Interviewer: How does a small protein grip exposed strands where greasy side chains lie among arginines? That is the problem at this site on a VOC family protein.

The target sequence is: MRMNRHGIATALILSVLLPRASAGVASEAAGPLTDVQLMQITLPAKDLDRSIAFYQGVLGVRLLFRVPGAAFLDAGGVRLRLERSDAHAPTGAVELYFSDPGLARAKPLADRGVRFLGPPETVQHLATTDVQLLEFTDPDGNALALMGEAPKAANPH

The starting minibinder is: DLREEYDGIEFYVLEAELDDDGIVSLKVLAIDEDGNEEIIDVEMPFEPNDSDDDVDDQLTAAIKEVLKFLAWYVKHR

Modelled complex:
């Protein structure tokens, strides 16, 4: 094996990610998948290089590796597989939501060229916060969103 | 040279090069349980940490983790 070296520091990137324990109250188990984790999602990519540039380069989702027909990224412990597809592969049937408290990532993503489909949409009113949704698309038209609780105009009082 | 086996797939890393952008390019020979051979070009980011671990050991560990995922890809694509 021939290797040319130029870099530093990778062990933290490839460590086994332990599941984070939920701080919330667990509901009672009801069926065979109640206590498993969603492991991987596959999305079509009509142009794999373009999709990698978007997910890794623009969104900052960590690239694990790529092969000629696919790329594998780590989306917070869920493996995202971008799979090269033909131009007829359907898109938009599923929407992926990234957790983003306060929609704090909206501005950094816009600065990197993400075009949101509209202003934040309130989808639920809670006591001190609203659950807000901010939608966009990837280069193939796959539906994506930031979703998180944001403070209401909390200090009129 | 690195040889590994995961999920019944044998892997031989034939070439590995690290570029100035921190990308490792691998040429991997994969041999399945039926003896079918395929050469797969793999690109992976590599960022060695500041730990006391040797950089070559860190790279070897990173390549092994990728080969585990590659075994799944070879079997299910």
């Amino acid at each position: 094996m021939r290797m040319n070296r130029h870099g530093i520091a990778t062990a933290l990137i490839l460590s086994v990610l332990l599941p984070r324990a939920s701080a919330g109250v667990a509901s009672e188990a009801a069926g065979p998948l109640t206590d498993v984790q969603l492991m991987q999602i596959t999305l079509p990519a009509k142009d794999l290089d373009r999709s990698i540039a978007f997910y890794q380069g623009v969104l900052g989702v960590r690239l694990l590796f790529r092969v000629p027909g696919a790329a594998f990224l780590d989306a917070g412990g869920v493996r995202l597989r971008l799979e090269r597809s033909d131009a007829h592969a359907p898109t938009g049937a599923v929407e992926l939501y990234f957790s983003d408290p306060g929609l704090a990532r909206a501005k950094p993503l816009a600065d990197r060229g993400v075009r949101f489909l509209g202003p934040p949409e309130t989808v639920q009113h809670l006591a001190t916060t609203d659950v807000q949704l901010l939608e966009f698309t990837d280069p193939d038209g796959n539906a994506l969103a930031l979703m998180g609780e944001a403070p209401k105009a909390a200090n009129p009082h | 040279d690195l040889r590994e086996e995961y999920d019944g797939i044998e892997f031989y890393v034939l070439e590995a090069e690290l570029d100035d952008d921190g990308i490792v390019s691998l040429k991997v020979l994969a041999i399945d349980e039926d003896g079918n051979e395929e050469i797969i070009d793999v690109e992976m980011p590599f960022e060695p940490n500041d730990s006391d671990d040797d950089v070559d050991d860190q790279l070897t560990a990173a390549i092994k983790e990728v080969l585990k995922f590659l075994a799944w890809y070879v079997k299910h694509r």

Designer: It has to cover the hydrophobic groups while accommodating the charges. Every structure and outcome here is computed, with no binding measurements behind it.

Interviewer: The first round is E17K/M44R/Q58R. What do those binder residues touch?

Designer: Met44, on the fourth strand, rests against target Phe65, while Glu17 and Gln58 have no lasting contact. Together the swaps are predicted to weaken binding. Arg44 still meets Phe65 but sits near target Arg62, which may repel it. The binder also shifts, losing some helix contacts, so the starting design remains the baseline.

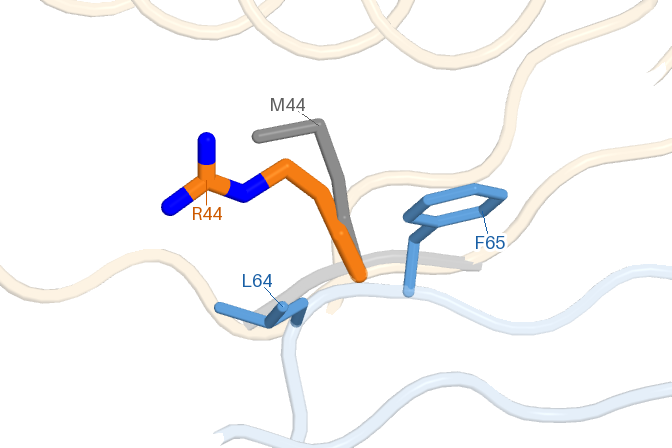
M44R beside target Leu64 and Phe65, with the old side chain gray, the new one orange and target residues blue. Dashes in these pictures mark polar contacts in a single prediction; some don't hold up in repeat predictions, and the text doesn't count them.

Interviewer: What about D56K, in the binder's helix?

Designer: Asp56 has no steady partner on the target. Computed binding is essentially unchanged. The pose moves, but lysine finds no partner either, and the swap is left out.

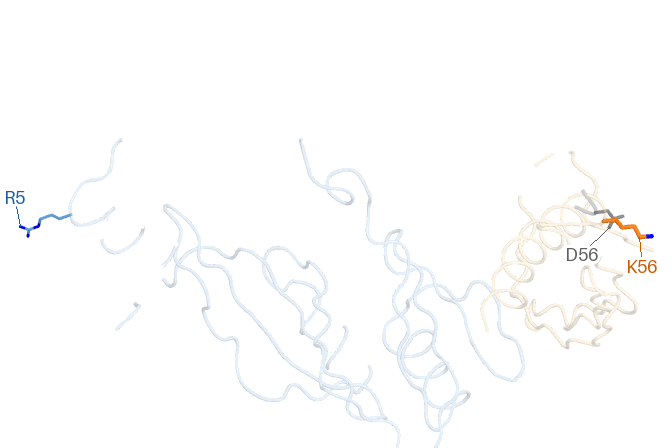
D56K with target Arg5.

Interviewer: And D20N/L70E/Y73V?

Designer: The binder's loop residue Asp20 makes no regular contact. On its helix, Leu70 grazes target Phe65 and Val67, and Tyr73 lies against target Val67, Ala70 and Phe72. Computed binding goes down sharply, and no reliable pose emerges. Shrinking an aromatic residue and adding charge by a greasy patch could both hurt.

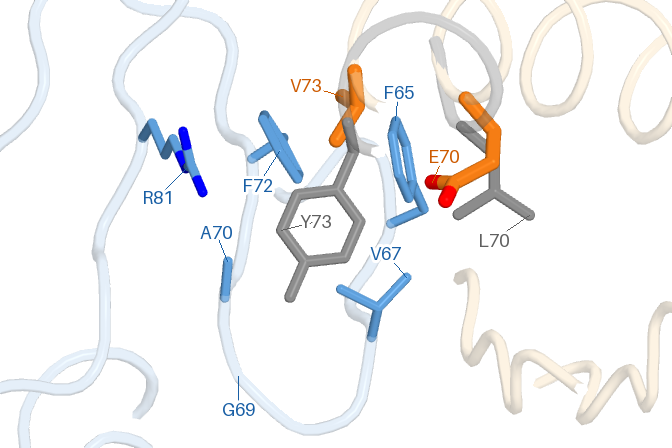
Y73V and L70E with target Phe65, Val67, Gly69, Ala70, Phe72 and Arg81.

Interviewer: How does D41E fare?

Designer: Asp41, on the binder's fourth strand, only brushes target Arg66, Val67 and Pro68. Predicted binding stays level. Despite a shifted pose, the longer acid makes the same faint contacts, and the baseline stands.

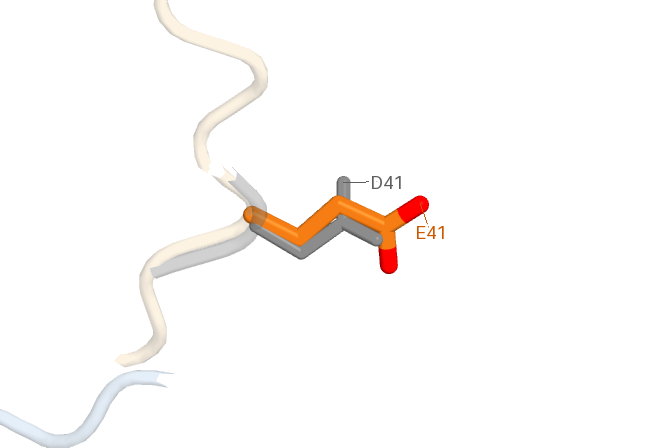
D41E, with no target residue near enough to draw.

Interviewer: What happens with L18I/R77Q?

Designer: Binder Leu18, on the second strand, has no stable contact, and the terminal Arg77 just reaches target Arg81. Computed binding hardly moves. That faint touch disappears, and binder Tyr73 leaves target Ala70 as the pose adjusts, apparently at little cost. Neither swap is kept.

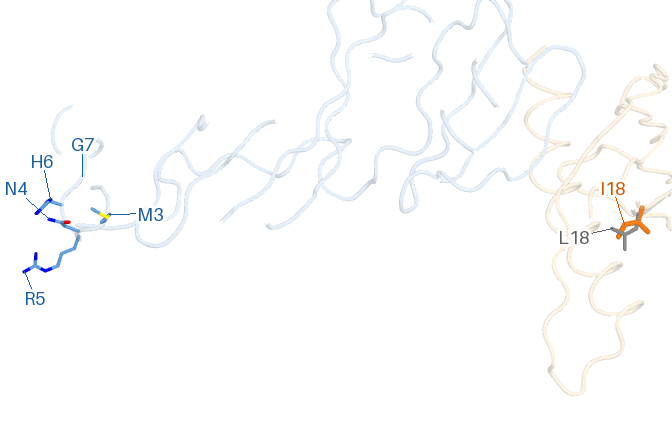
L18I with target Met3, Asn4, Arg5, His6 and Gly7.

Interviewer: And D41P/W72F?

Designer: Binder Asp41 skims the target around Pro68, while Trp72, on the helix, leans on target Gln40 and Arg81. This pair is predicted to strengthen binding and becomes the baseline. In a shifted pose, Pro41 settles against target Pro68, whereas the binder's new Phe72 only grazes Gln40. Nonpolar contact between the proline rings may help, but neither swap is tested alone.

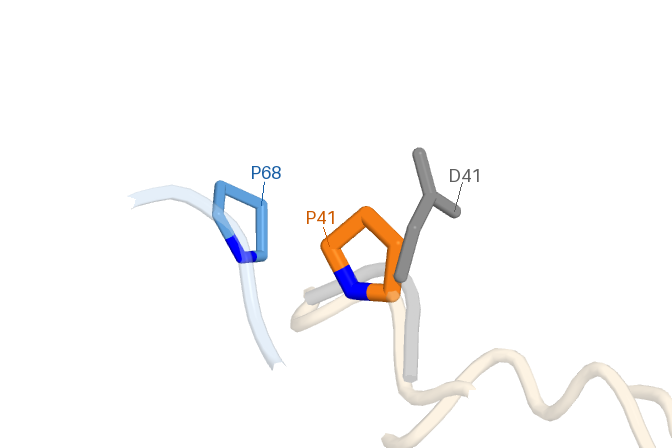
D41P with target Pro68.

Interviewer: Next comes I40R/V42I/P45L, all on the binder's fourth strand.

Designer: Ile40, Val42 and Pro45 sit against target Val67, Phe65 and Leu63, respectively. The round is predicted to weaken binding greatly. The binder can't be placed with confidence, so its new contacts are unknown. Charge and extra bulk may spoil a close hydrophobic fit.

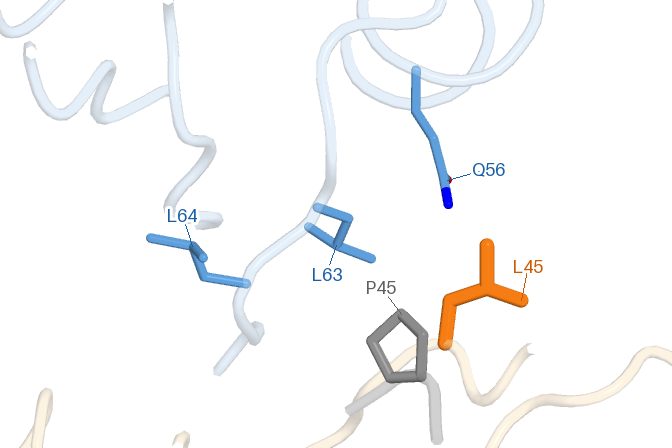
P45L with target Gln56, Leu63 and Leu64.

Interviewer: What does L70I/R77Y do?

Designer: Binder Leu70 lightly touches target Phe65 and Val67, as Arg77 does target Arg81. Computed binding goes down. Ile70 presses more closely on Phe65 and Tyr77 stays marginal, but the pose shifts and binder Tyr73 loses Val67. That loss may outweigh the gain.

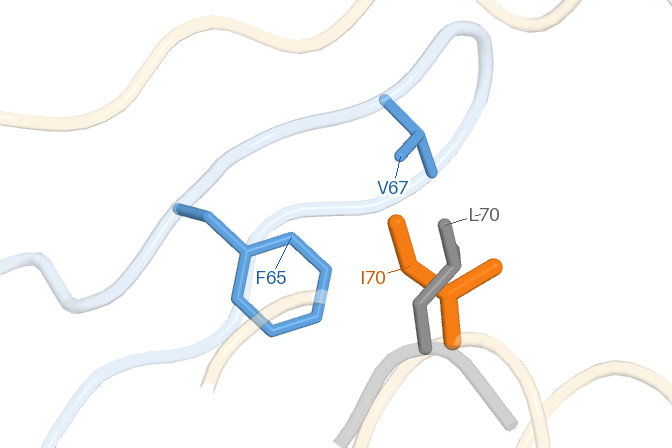
L70I with target Phe65 and Val67.

Interviewer: And F69L alone?

Designer: Phe69, on the binder's helix, lies against target Phe65 and Arg79. Computed binding goes up, and Leu69 joins the baseline. Leucine keeps both partners, so the contacts don't explain the gain. Perhaps a smaller hydrophobic side chain fits between them more easily.

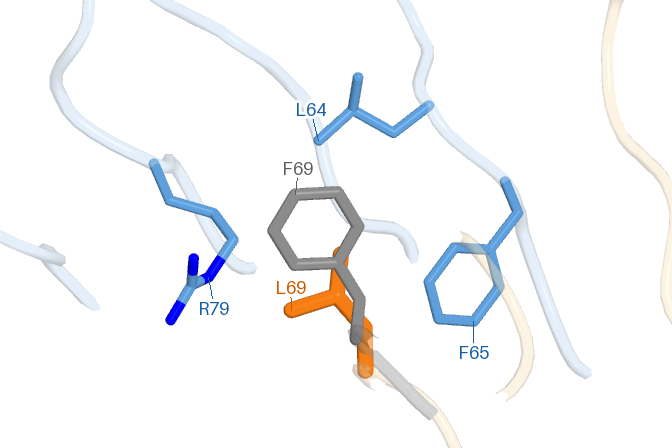
F69L with target Leu64, Phe65 and Arg79.

Interviewer: How about I40M/M44L/L70V?

Designer: Binder Ile40 covers target Val67, Met44 covers target Phe65, and Leu70 brushes both. The combination is predicted to weaken binding. Met40 still meets Val67, and Leu44 and Val70 both meet Phe65, leaving no obvious cause. Shape may matter here as well as greasiness.

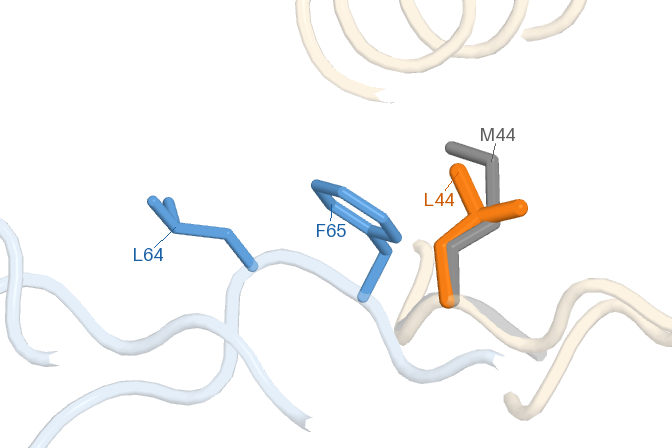
M44L with target Leu64 and Phe65.

Interviewer: What comes of N49D/V74I/H76T?

Designer: Binder Asn49 is in a loop, Val74 and His76 are near the helix's end, and none steadily touches the target. Computed binding goes up, so all three swaps carry forward. Thr76 hydrogen-bonds to target Arg81, and binder Phe72 now nestles against Gln40 and the target's own Phe72. Asp49 and Ile74 stay unengaged, making threonine a plausible contributor, though its effect isn't isolated.

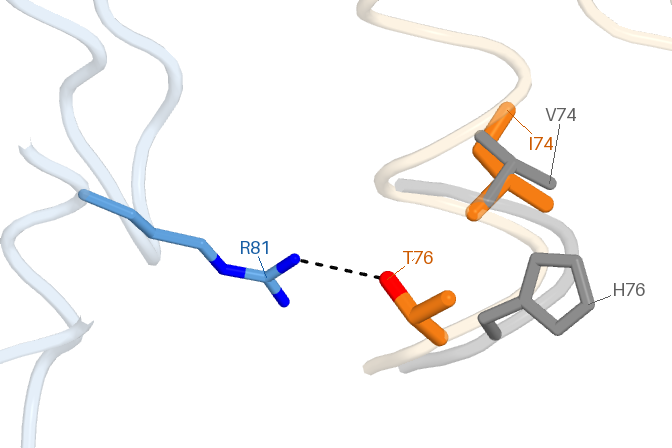
H76T and V74I with target Arg81.

Interviewer: And L69Q?

Designer: Binder Leu69 sits against target Phe65 and Arg79. The swap is predicted to weaken binding. Glutamine keeps the Phe65 contact and hydrogen-bonds to Arg79, which binder Phe72 now also reaches. The new bond probably fails to repay the cost of stripping water from an amide beside an aromatic ring.

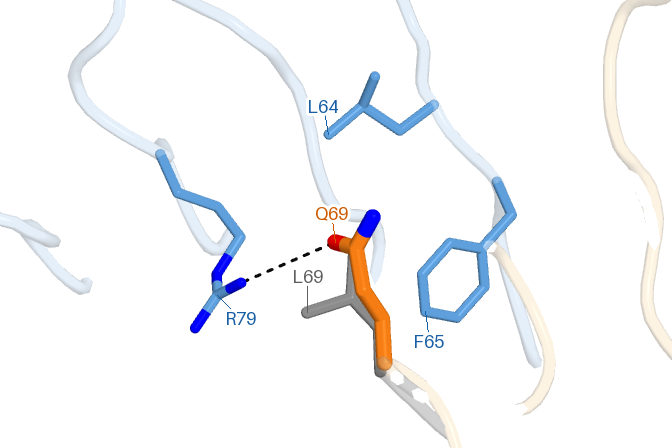
L69Q with target Leu64, Phe65 and Arg79.

Interviewer: Where does P45M/L70A lead?

Designer: Binder Pro45 rests on target Leu63, and Leu70 skims target Phe65 and Val67. Computed binding goes down. Met45 keeps Leu63 and adds a backbone hydrogen bond to target Leu64, but Ala70 only grazes Phe65, and binder Tyr73 loses its contact with target Arg81 as the pose moves. Losing proline's rigidity or leucine's bulk could be responsible.

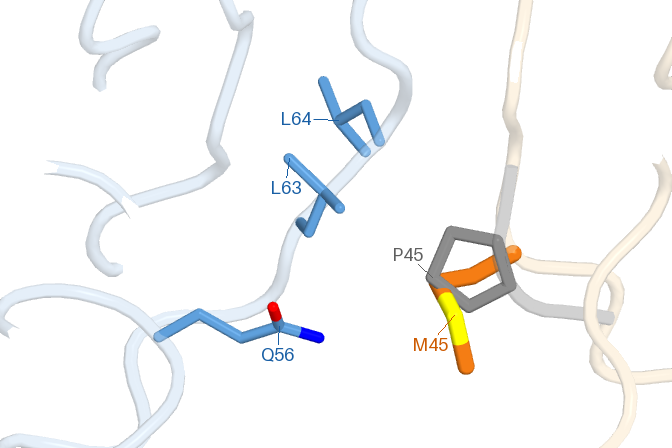
P45M with target Gln56, Leu63 and Leu64.

Interviewer: What about L70F/Y73R?

Designer: Binder Leu70 is at the fringe of the interface, while Tyr73 spans target Val67, Ala70, Phe72 and Arg81. Computed binding goes down steeply. Phe70 meets Val67, as does binder Val42, but Arg73 retains only Val67 and Phe72. Binder Leu69 loses target Arg79, and binder Phe72 loses its partners. Arginine probably substitutes poorly for a broad ring on this mostly nonpolar patch, though Phe70 may share the blame.

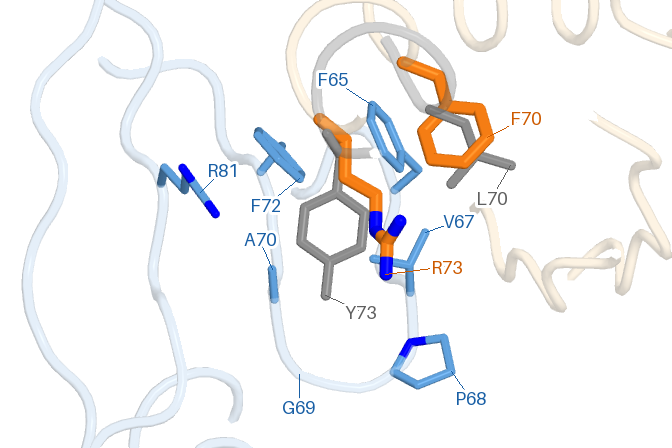
Y73R and L70F with target Phe65, Val67, Pro68, Gly69, Ala70, Phe72 and Arg81.

Interviewer: And E43D, on the binder's fourth strand?

Designer: Glu43 lies against target Arg66, and their backbones share a hydrogen bond. Predicted binding is about the same, so Glu43 stays. Aspartate preserves both interactions, although the pose shifts and binder Phe72 leaves target Gln40. A backbone bond presumably cares little about the acid's length.

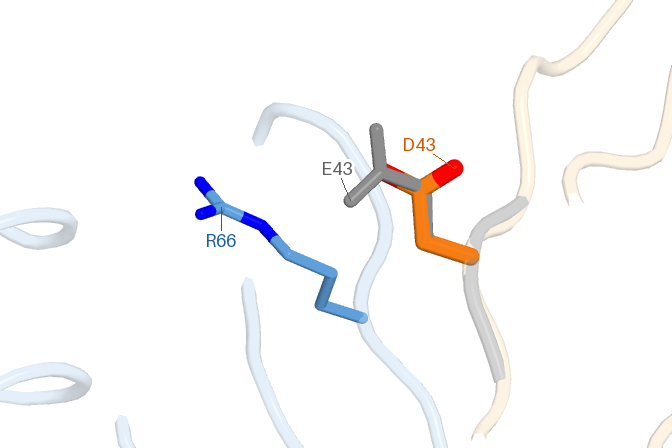
E43D with target Arg66, the old binder overlaid on the new pose.

Interviewer: How does L69D/T76D/R77Y turn out?

Designer: Binder Leu69 contacts target Phe65 and Arg79, Thr76 bonds to target Arg81, and Arg77 brushes target Arg81 and Glu83. These swaps are predicted to weaken binding severely. Asp69 forms a salt bridge with Arg79, yet its charge lies against Phe65, which is probably costly. Asp76 loses the hydrogen bond, Tyr77 has no steady partner, and binder Phe72 parts from target Gln40 and Phe72, so several causes are possible.

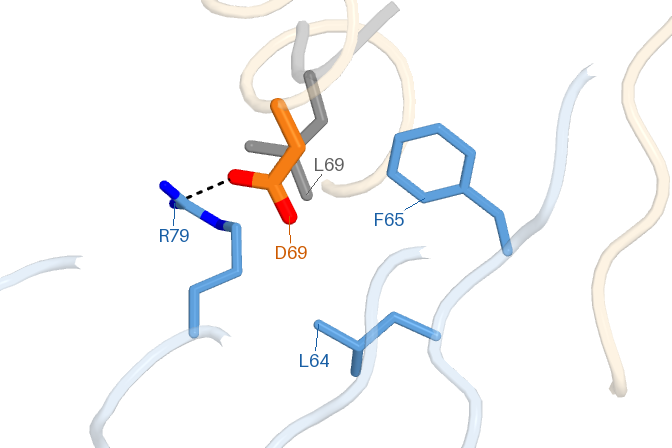
L69D with target Leu64, Phe65 and Arg79.

Interviewer: And V66E?

Designer: Val66, on the binder's helix, sits against target Phe65. Computed binding goes down a long way. Glu66 touches target Leu64 as well as Phe65, and binder Leu70 closes on Phe65 too. The added contact likely can't compensate for pressing a carboxylate against hydrophobic side chains.

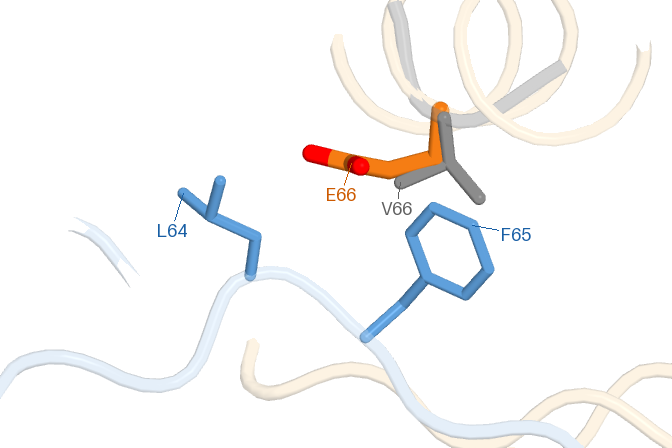
V66E with target Leu64 and Phe65.

Interviewer: Which design comes out best overall?

Designer: The one carrying D41P/N49D/F69L/W72F/V74I/H76T. Its predicted binding is far stronger than the starting design's, and its interface is modelled with confidence.

Its sequence is: DLREEYDGIEFYVLEAELDDDGIVSLKVLAIDEDGNEEIIPVEMPFEPDDSDDDVDDQLTAAIKEVLKLLAFYIKTR

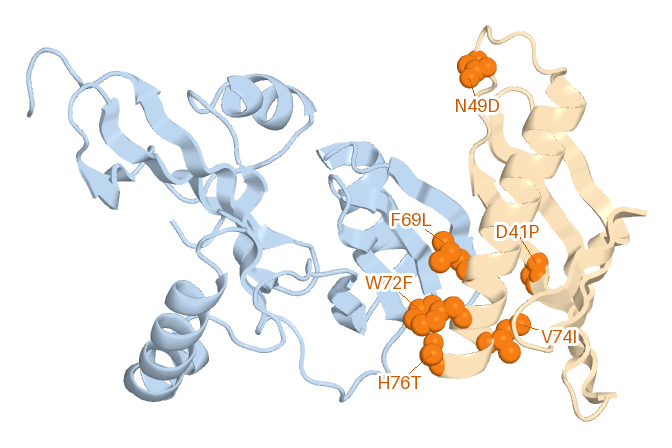
The final complex, with the target pale blue, the binder pale orange and side chains that differ from the start as orange spheres.

Interviewer: So what does this target want from a binder?

Designer: The predictions favor a strand and a helix that together cover target Phe65 and Val67. On the binder's strand, nonpolar Ile40, Pro41, Val42, Met44 and Pro45 line the target from Leu63 to Pro68. Position 43 pairs its backbone with target Arg66 and accepts either acid.

On the helix, they favor compact hydrophobic residues at 66 and 69, with leucine preferred over phenylalanine or glutamine at 69. Aromatic rings at 72 and 73, leucine at 70 and a threonine at 76 bonding to target Arg81 also look suitable, though that evidence comes from combined swaps.

They argue against charged or strongly polar side chains beside target Phe65, even when a hydrogen bond or salt bridge forms, and suggest caution about replacing binder Tyr73 or reshaping the strand's hydrophobic face.